# Side-chain changes in a nanobody against a DUF370 protein

An aspartate stood out at the binding site of the target, a bacterial DUF370 domain-containing protein: it lay on a strand, where a tyrosine and a lysine of the starting nanobody both reached it. All structures and binding outcomes here were computed, not measured.

Target sequence: MYLHLGNNYVIKNSEIIGIFDIRNKRTNLYRLFLKPQLGTSKVLDLTDAYPPASCIVTSDKIILSGISSKTLMNR

Starting binder, numbered sequentially rather than by an antibody scheme: QLQLVESGGGLVQAGGSLRLSCTASGSTYKMGWFRQGPGKEREFVAVIGSFGGKIYYVDSVKGRFTISRDNAKNTLYLQMNSLKSEDTAVYYCAALSLDDLSEYYWGKGTRVTVSS

Folding the sequences together gives this model.
Amino acid sequence: MYLHLGNNYVIKNSEIIGIFDIRNKRTNLYRLFLKPQLGTSKVLDLTDAYPPASCIVTSDKIILSGISSKTLMNR
Amino acid sequence: QLQLVESGGGLVQAGGSLRLSCTASGSTYKMGWFRQGPGKEREFVAVIGSFGGKIYYVDSVKGRFTISRDNAKNTLYLQMNSLKSEDTAVYYCAALSLDDLSEYYWGKGTRVTVSS
């Protein structure tokens, strides 16, 4: 099945390693994993004018979505 | 705390041009311009990413406004051409800090008035 991540982007659920809330900047996920990779080709930013709320980790990409991790997990 | 200082606002005749600048005090991820016209809510104008990133414009400014940034100077620009009276607004620089992507930091704004 497929998950809508915003901006008309869909992904197969089987490709998802994890969906994480990124609004807490004090986490090791944000500080040690996401922040160093911002601005690399691994990061696909699906947010237009607005702050990202979640990141979706796959084997080859980190996808930033404006949709919260809680909302994505309930879809 | 990220500080943003805008400059370049002023009074200009319709059809004219104006260039806005915004200098950031620290490392930024996404930067952009928002505006608030009389009696209106703040609205998106243009956004640019810091890493060869995407540029987005609101439809009403496409082809007339050009956003750019100079990462060496930590400075964001908005070139506004073919200005119209509906472009009259306070223009706010906005940026996401690399230390916190959860919300924009905002400048104090610079006023642009387009006279007919």

Each step changed the parent sequence, meaning the best binder up to that point.

## Step 1: Asp100Phe and Tyr104Glu

Phenylalanine in place of Asp100, with glutamate in place of Tyr104, gave a large predicted loss in affinity. In the parent sequence, Asp100 formed a salt bridge with target Lys25, while Tyr104 lay against target Ala49 and Pro51 and hydrogen-bonded to the Ala49 backbone. The variant could not be placed reliably, leaving the cause unresolved.

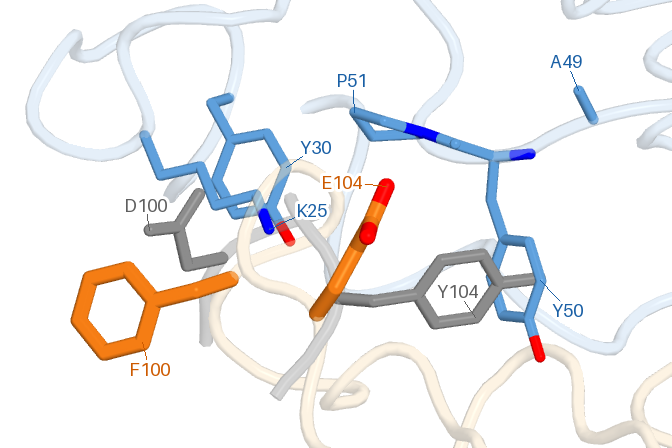
Asp100Phe and Tyr104Glu, with old side chains gray, new ones orange, and target residues including Lys25, Ala49 and Pro51 blue. Each close-up shows one of several predicted models, with close polar atoms joined by dashes; the text follows the consensus of the predictions, so the two can differ.

## Step 2: Val47Thr and Leu98Tyr

In the modelled complex, the variant with threonine in place of Val47 and tyrosine in place of Leu98 bound far more favorably, and both were kept. Tyr98 preserved leucine's contact with target Leu38 and its backbone hydrogen bond to target Tyr30. Binder residue 47 left target Ala49 and only grazed Asp48.

Elsewhere, binder Phe34 gained contact with target Ala49, Phe44 with target Asp48, and Tyr56 with the target Asp45 backbone, although binder Lys30 lost a hydrogen bond. The interface may have settled more closely, but neither change could be credited alone.

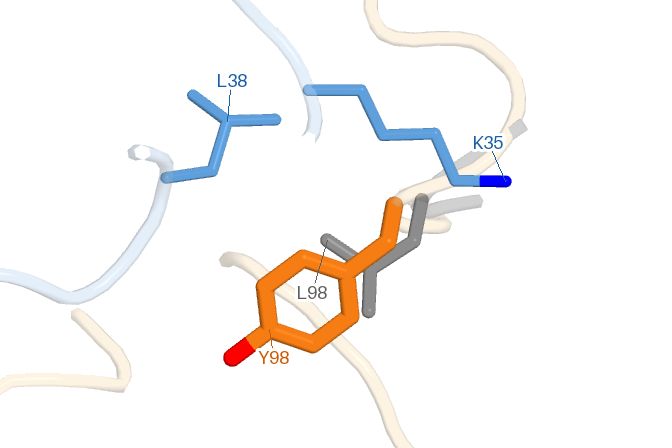
Leu98Tyr beside target Lys35 and Leu38.

## Step 3: Ser50Asn and Tyr104Ser

With asparagine in place of Ser50 and serine in place of Tyr104, computed affinity was sharply lowered, and no dependable binding geometry emerged. Ser50 had merely brushed target Gly39, so removal of the ring resting on target Pro51 seemed the likelier cause.

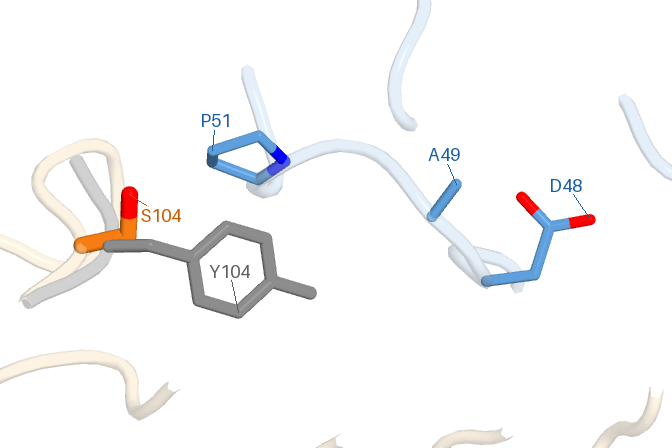
Tyr104Ser, overlaid on the parent's pose, near target Asp48, Ala49 and Pro51.

## Step 4: Phe51Thr and Leu96Tyr

Recognition of the target was predicted to deteriorate greatly with threonine in place of Phe51 and tyrosine in place of Leu96. Binder Phe51 had only skimmed target Gly39, whereas Leu96 sat against target Pro51. Tyrosine may have crowded that loop, but the variant's placement was too uncertain to tell.

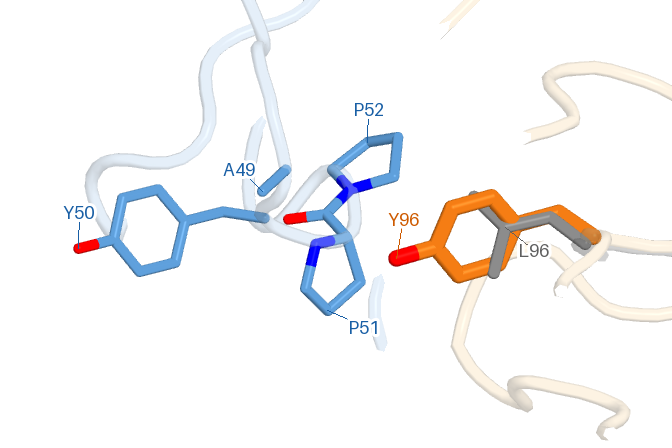
Leu96Tyr beside target Ala49 through Pro52.

## Step 5: Tyr104Asn

Asparagine in place of Tyr104 amounted to a large expected loss in affinity. The hydrogen bond to the target Ala49 backbone disappeared, and contact with target Pro51 became marginal. Aromatic rings stack well on proline, and the short amide apparently supplied neither tyrosine's surface nor its reach.

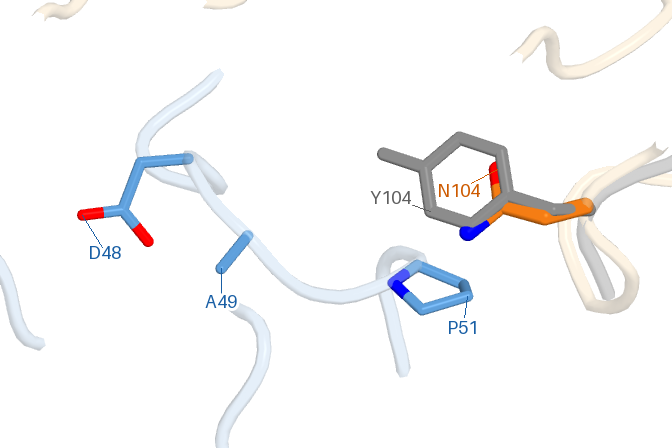
Tyr104Asn near target Asp48, Ala49 and Pro51.

## Step 6: Gly52Asp and Tyr56His

The variant with aspartate in place of Gly52 and histidine in place of Tyr56 bound more favorably in the model and became the parent sequence. Binder residue 52 had no lasting target contact before or after. His56 stayed against target Asp48 but gave up tyrosine's contact with target Thr47 and hydrogen bond to the Asp45 backbone. These contacts did not explain the gain.

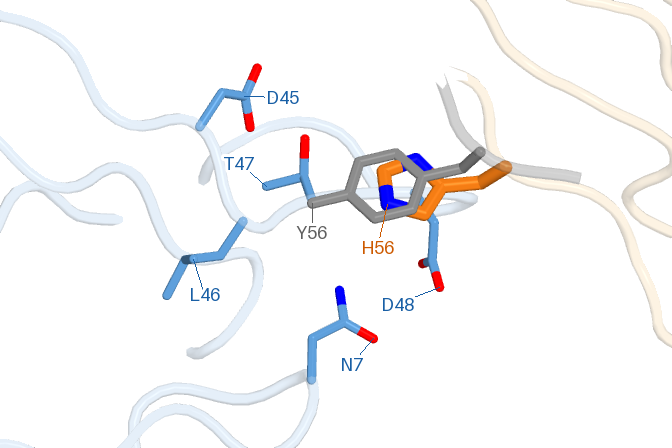
Tyr56His beside target Asp45, Thr47 and Asp48.

## Step 7: Leu96Val and Leu101Met

Valine in place of Leu96, with methionine in place of Leu101, greatly lowered predicted affinity. Val96 still met target Pro51, and Met101 still met target Tyr30, Leu38 and Pro52, but its backbone hydrogen bond to Tyr30 was gone. Binder Lys30 also switched hydrogen-bond partners and lost its salt bridge to target Asp45, suggesting that modest hydrophobic changes had disturbed polar contacts elsewhere.

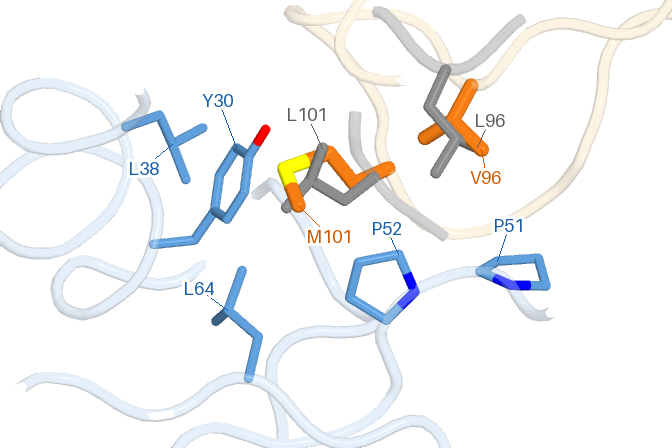
Leu101Met and Leu96Val among target Tyr30, Leu38, Pro51 and Pro52.

## Step 8: His56Tyr and Tyr98Val

With tyrosine in place of His56 and valine in place of Tyr98, recognition was expected to deteriorate. Tyr56 remained against target Asp48. Val98 kept the backbone hydrogen bond to target Tyr30 but no longer reached Leu38, as leucine and tyrosine both had. Its shortness plausibly mattered, though the reversal at binder position 56 could have contributed.

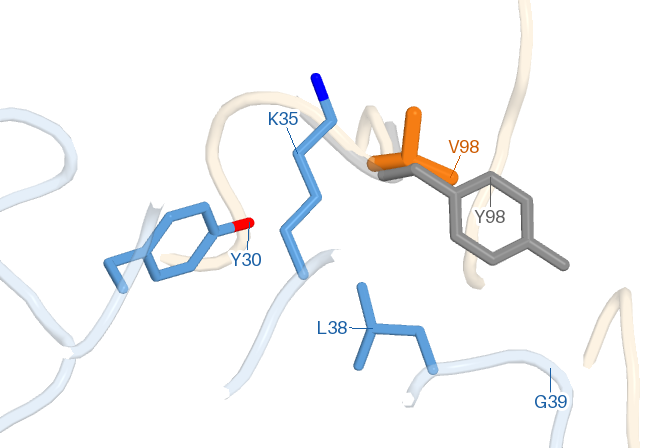
Tyr98Val near target Tyr30, Lys35 and Leu38.

## Step 9: Tyr29Glu

The prediction for glutamate in place of Tyr29 was a large loss in affinity, with no reliable arrangement of the complex. Tyr29 had lain against target Leu38 and hydrogen-bonded to target Asp45. Glutamate removed both ring and hydrogen-bond donor, and its charge probably repelled the aspartate.

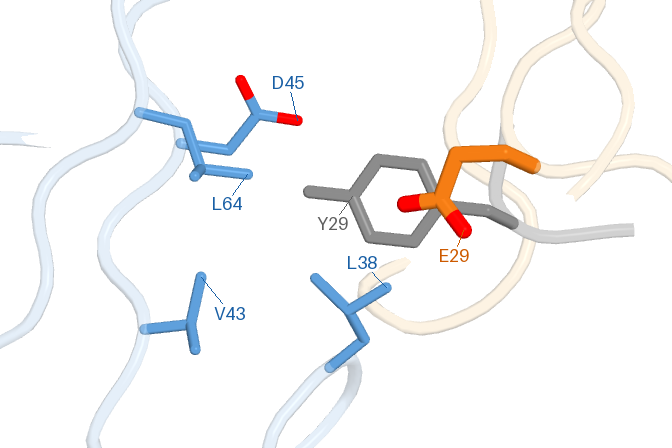
Tyr29Glu beside target Leu38, Asp45 and Leu64.

## Step 10: Leu96Gln and Tyr104Trp

As modelled, the variant with glutamine in place of Leu96 and tryptophan in place of Tyr104 bound less favorably. Trp104 preserved contact with target Pro51 and the hydrogen bond to the Ala49 backbone. Polar Gln96 only grazed the proline that leucine had covered, making it the more plausible, though unproven, cause.

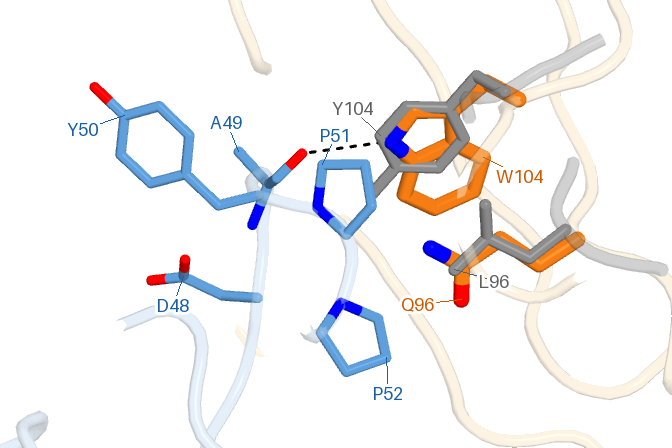
Tyr104Trp and Leu96Gln along target Asp48 through Pro52.

## Step 11: Phe51His and Leu101Tyr

Histidine in place of Phe51, with tyrosine in place of Leu101, left computed affinity far below that of the parent sequence. His51 hydrogen-bonded to the target Gly39 backbone but lost target Thr40. Tyr101 reached target Ile22 and Lys25, yet the backbones of binder residues 100 and 101 no longer bonded to target Tyr30. The larger ring may have displaced this binder loop.

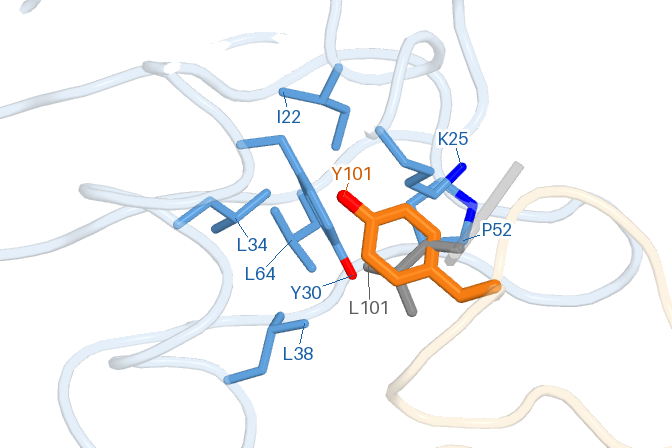
Leu101Tyr among target Ile22, Lys25, Tyr30 and Leu38.

## Step 12: Leu101Trp

Recognition was predicted to worsen with tryptophan in place of Leu101. The indole added contacts with target Ile22, Lys25 and Leu34 and a hydrogen bond to the Ile22 backbone. However, the backbone bond to target Tyr30 was lost, as was the salt bridge between binder Lys30 and target Asp45. Extra bulk apparently cost more than it contributed.

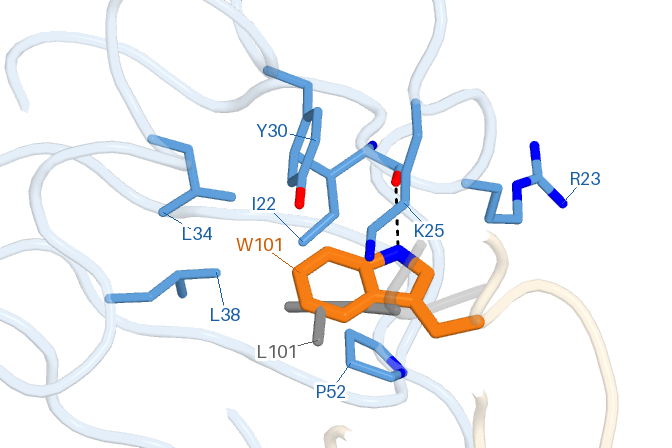
Leu101Trp among target Ile22, Lys25, Tyr30 and Leu34.

## Step 13: Thr47His and Asp52Arg

Histidine in place of binder Thr47, with arginine in place of Asp52, brought a large computed loss in affinity. His47 pressed against target Asp48 and hydrogen-bonded to its backbone, while binder Phe44 lost contact with that residue, possibly through crowding. Arg52 reversed a charge but found no steady partner. The contacts left the size of the loss unexplained.

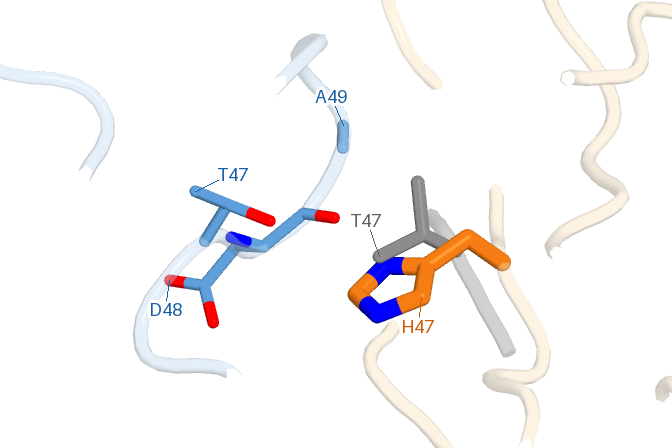
Binder Thr47His beside target Thr47, Asp48 and Ala49.

## Step 14: Leu101Ile

In the modelled complex, the variant with isoleucine in place of Leu101 bound more favorably, and it was carried forward. Ile101 retained contacts with target Tyr30, Leu38 and Pro52, including the backbone hydrogen bond to Tyr30, and added target Ile22 and Leu64. Branching nearer the backbone seemed to fit this hydrophobic pocket better without adding volume.

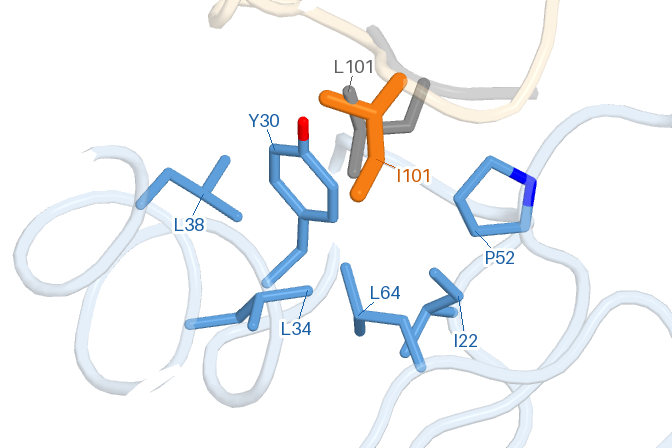
Leu101Ile among target Ile22, Tyr30, Leu38, Pro52 and Leu64.

## Step 15: Lys54Val

Valine in place of Lys54 neither raised nor lowered predicted affinity appreciably, and the parent sequence was retained. Lysine's hydrogen bond to the target Asp45 backbone vanished, while binder Tyr104 gained one to the target Asp48 backbone, perhaps in compensation.

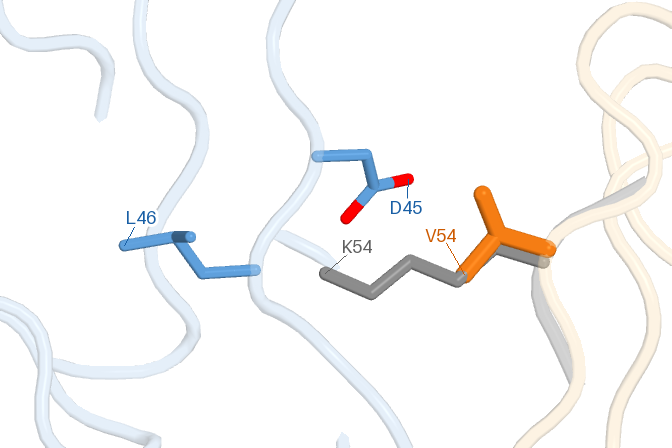
Lys54Val near target Asp45 and Leu46.

## Step 16: Lys54His and Ile101Leu

With histidine in place of Lys54 and leucine in place of Ile101, recognition was expected to decline. His54 lost the bond to the target Asp45 backbone, and Leu101 no longer reached target Ile22 or Leu64. Because valine had been tolerated at binder position 54, the return to leucine was the likelier cause.

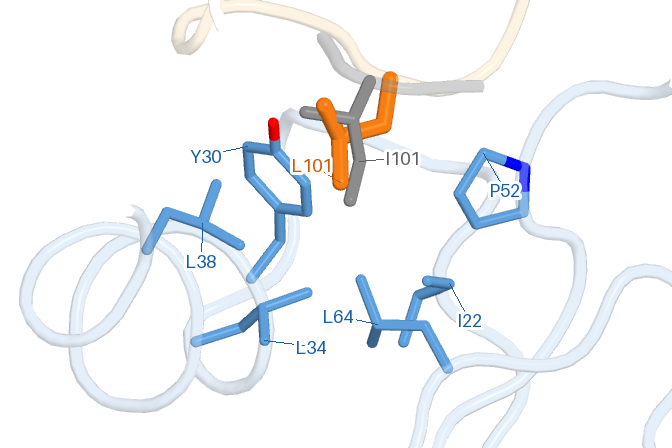
Ile101Leu among target Ile22, Tyr30, Leu38 and Leu64.

## The resulting design

The best design came from step 14 and was predicted to bind far better than the start. It carried the changes to Thr47, Asp52, His56, Tyr98 and Ile101.

Final sequence: QLQLVESGGGLVQAGGSLRLSCTASGSTYKMGWFRQGPGKEREFVATIGSFDGKIHYVDSVKGRFTISRDNAKNTLYLQMNSLKSEDTAVYYCAALSYDDISEYYWGKGTRVTVSS

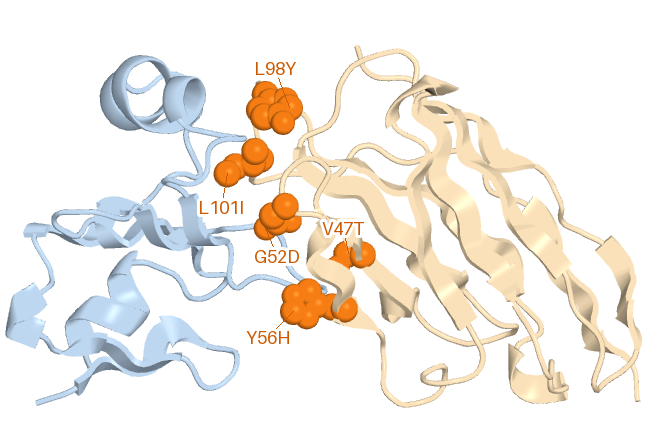
The final complex, with the target pale blue, the binder pale orange, and side chains differing from the start as orange spheres.

## What the predictions favored

The predictions favored a medium-sized, branched hydrophobic residue at binder position 101, ideally isoleucine, with its backbone bonded to target Tyr30. At target Asp45, they favored a hydrogen-bonding ring, binder Tyr29, and probably the positive charge of binder Lys30, which was never varied. Target Ala49 and Pro51 were best served by an aromatic hydrogen-bond donor at binder position 104.

Paired changes gave weaker support for leucine at binder position 96, a side chain at 98 long enough to reach target Leu38, and a small one at 47. The predictions argued against glutamate at binder position 29, short or acidic residues at 104, and bulky rings at 101, where added contacts came at the expense of existing hydrogen bonds.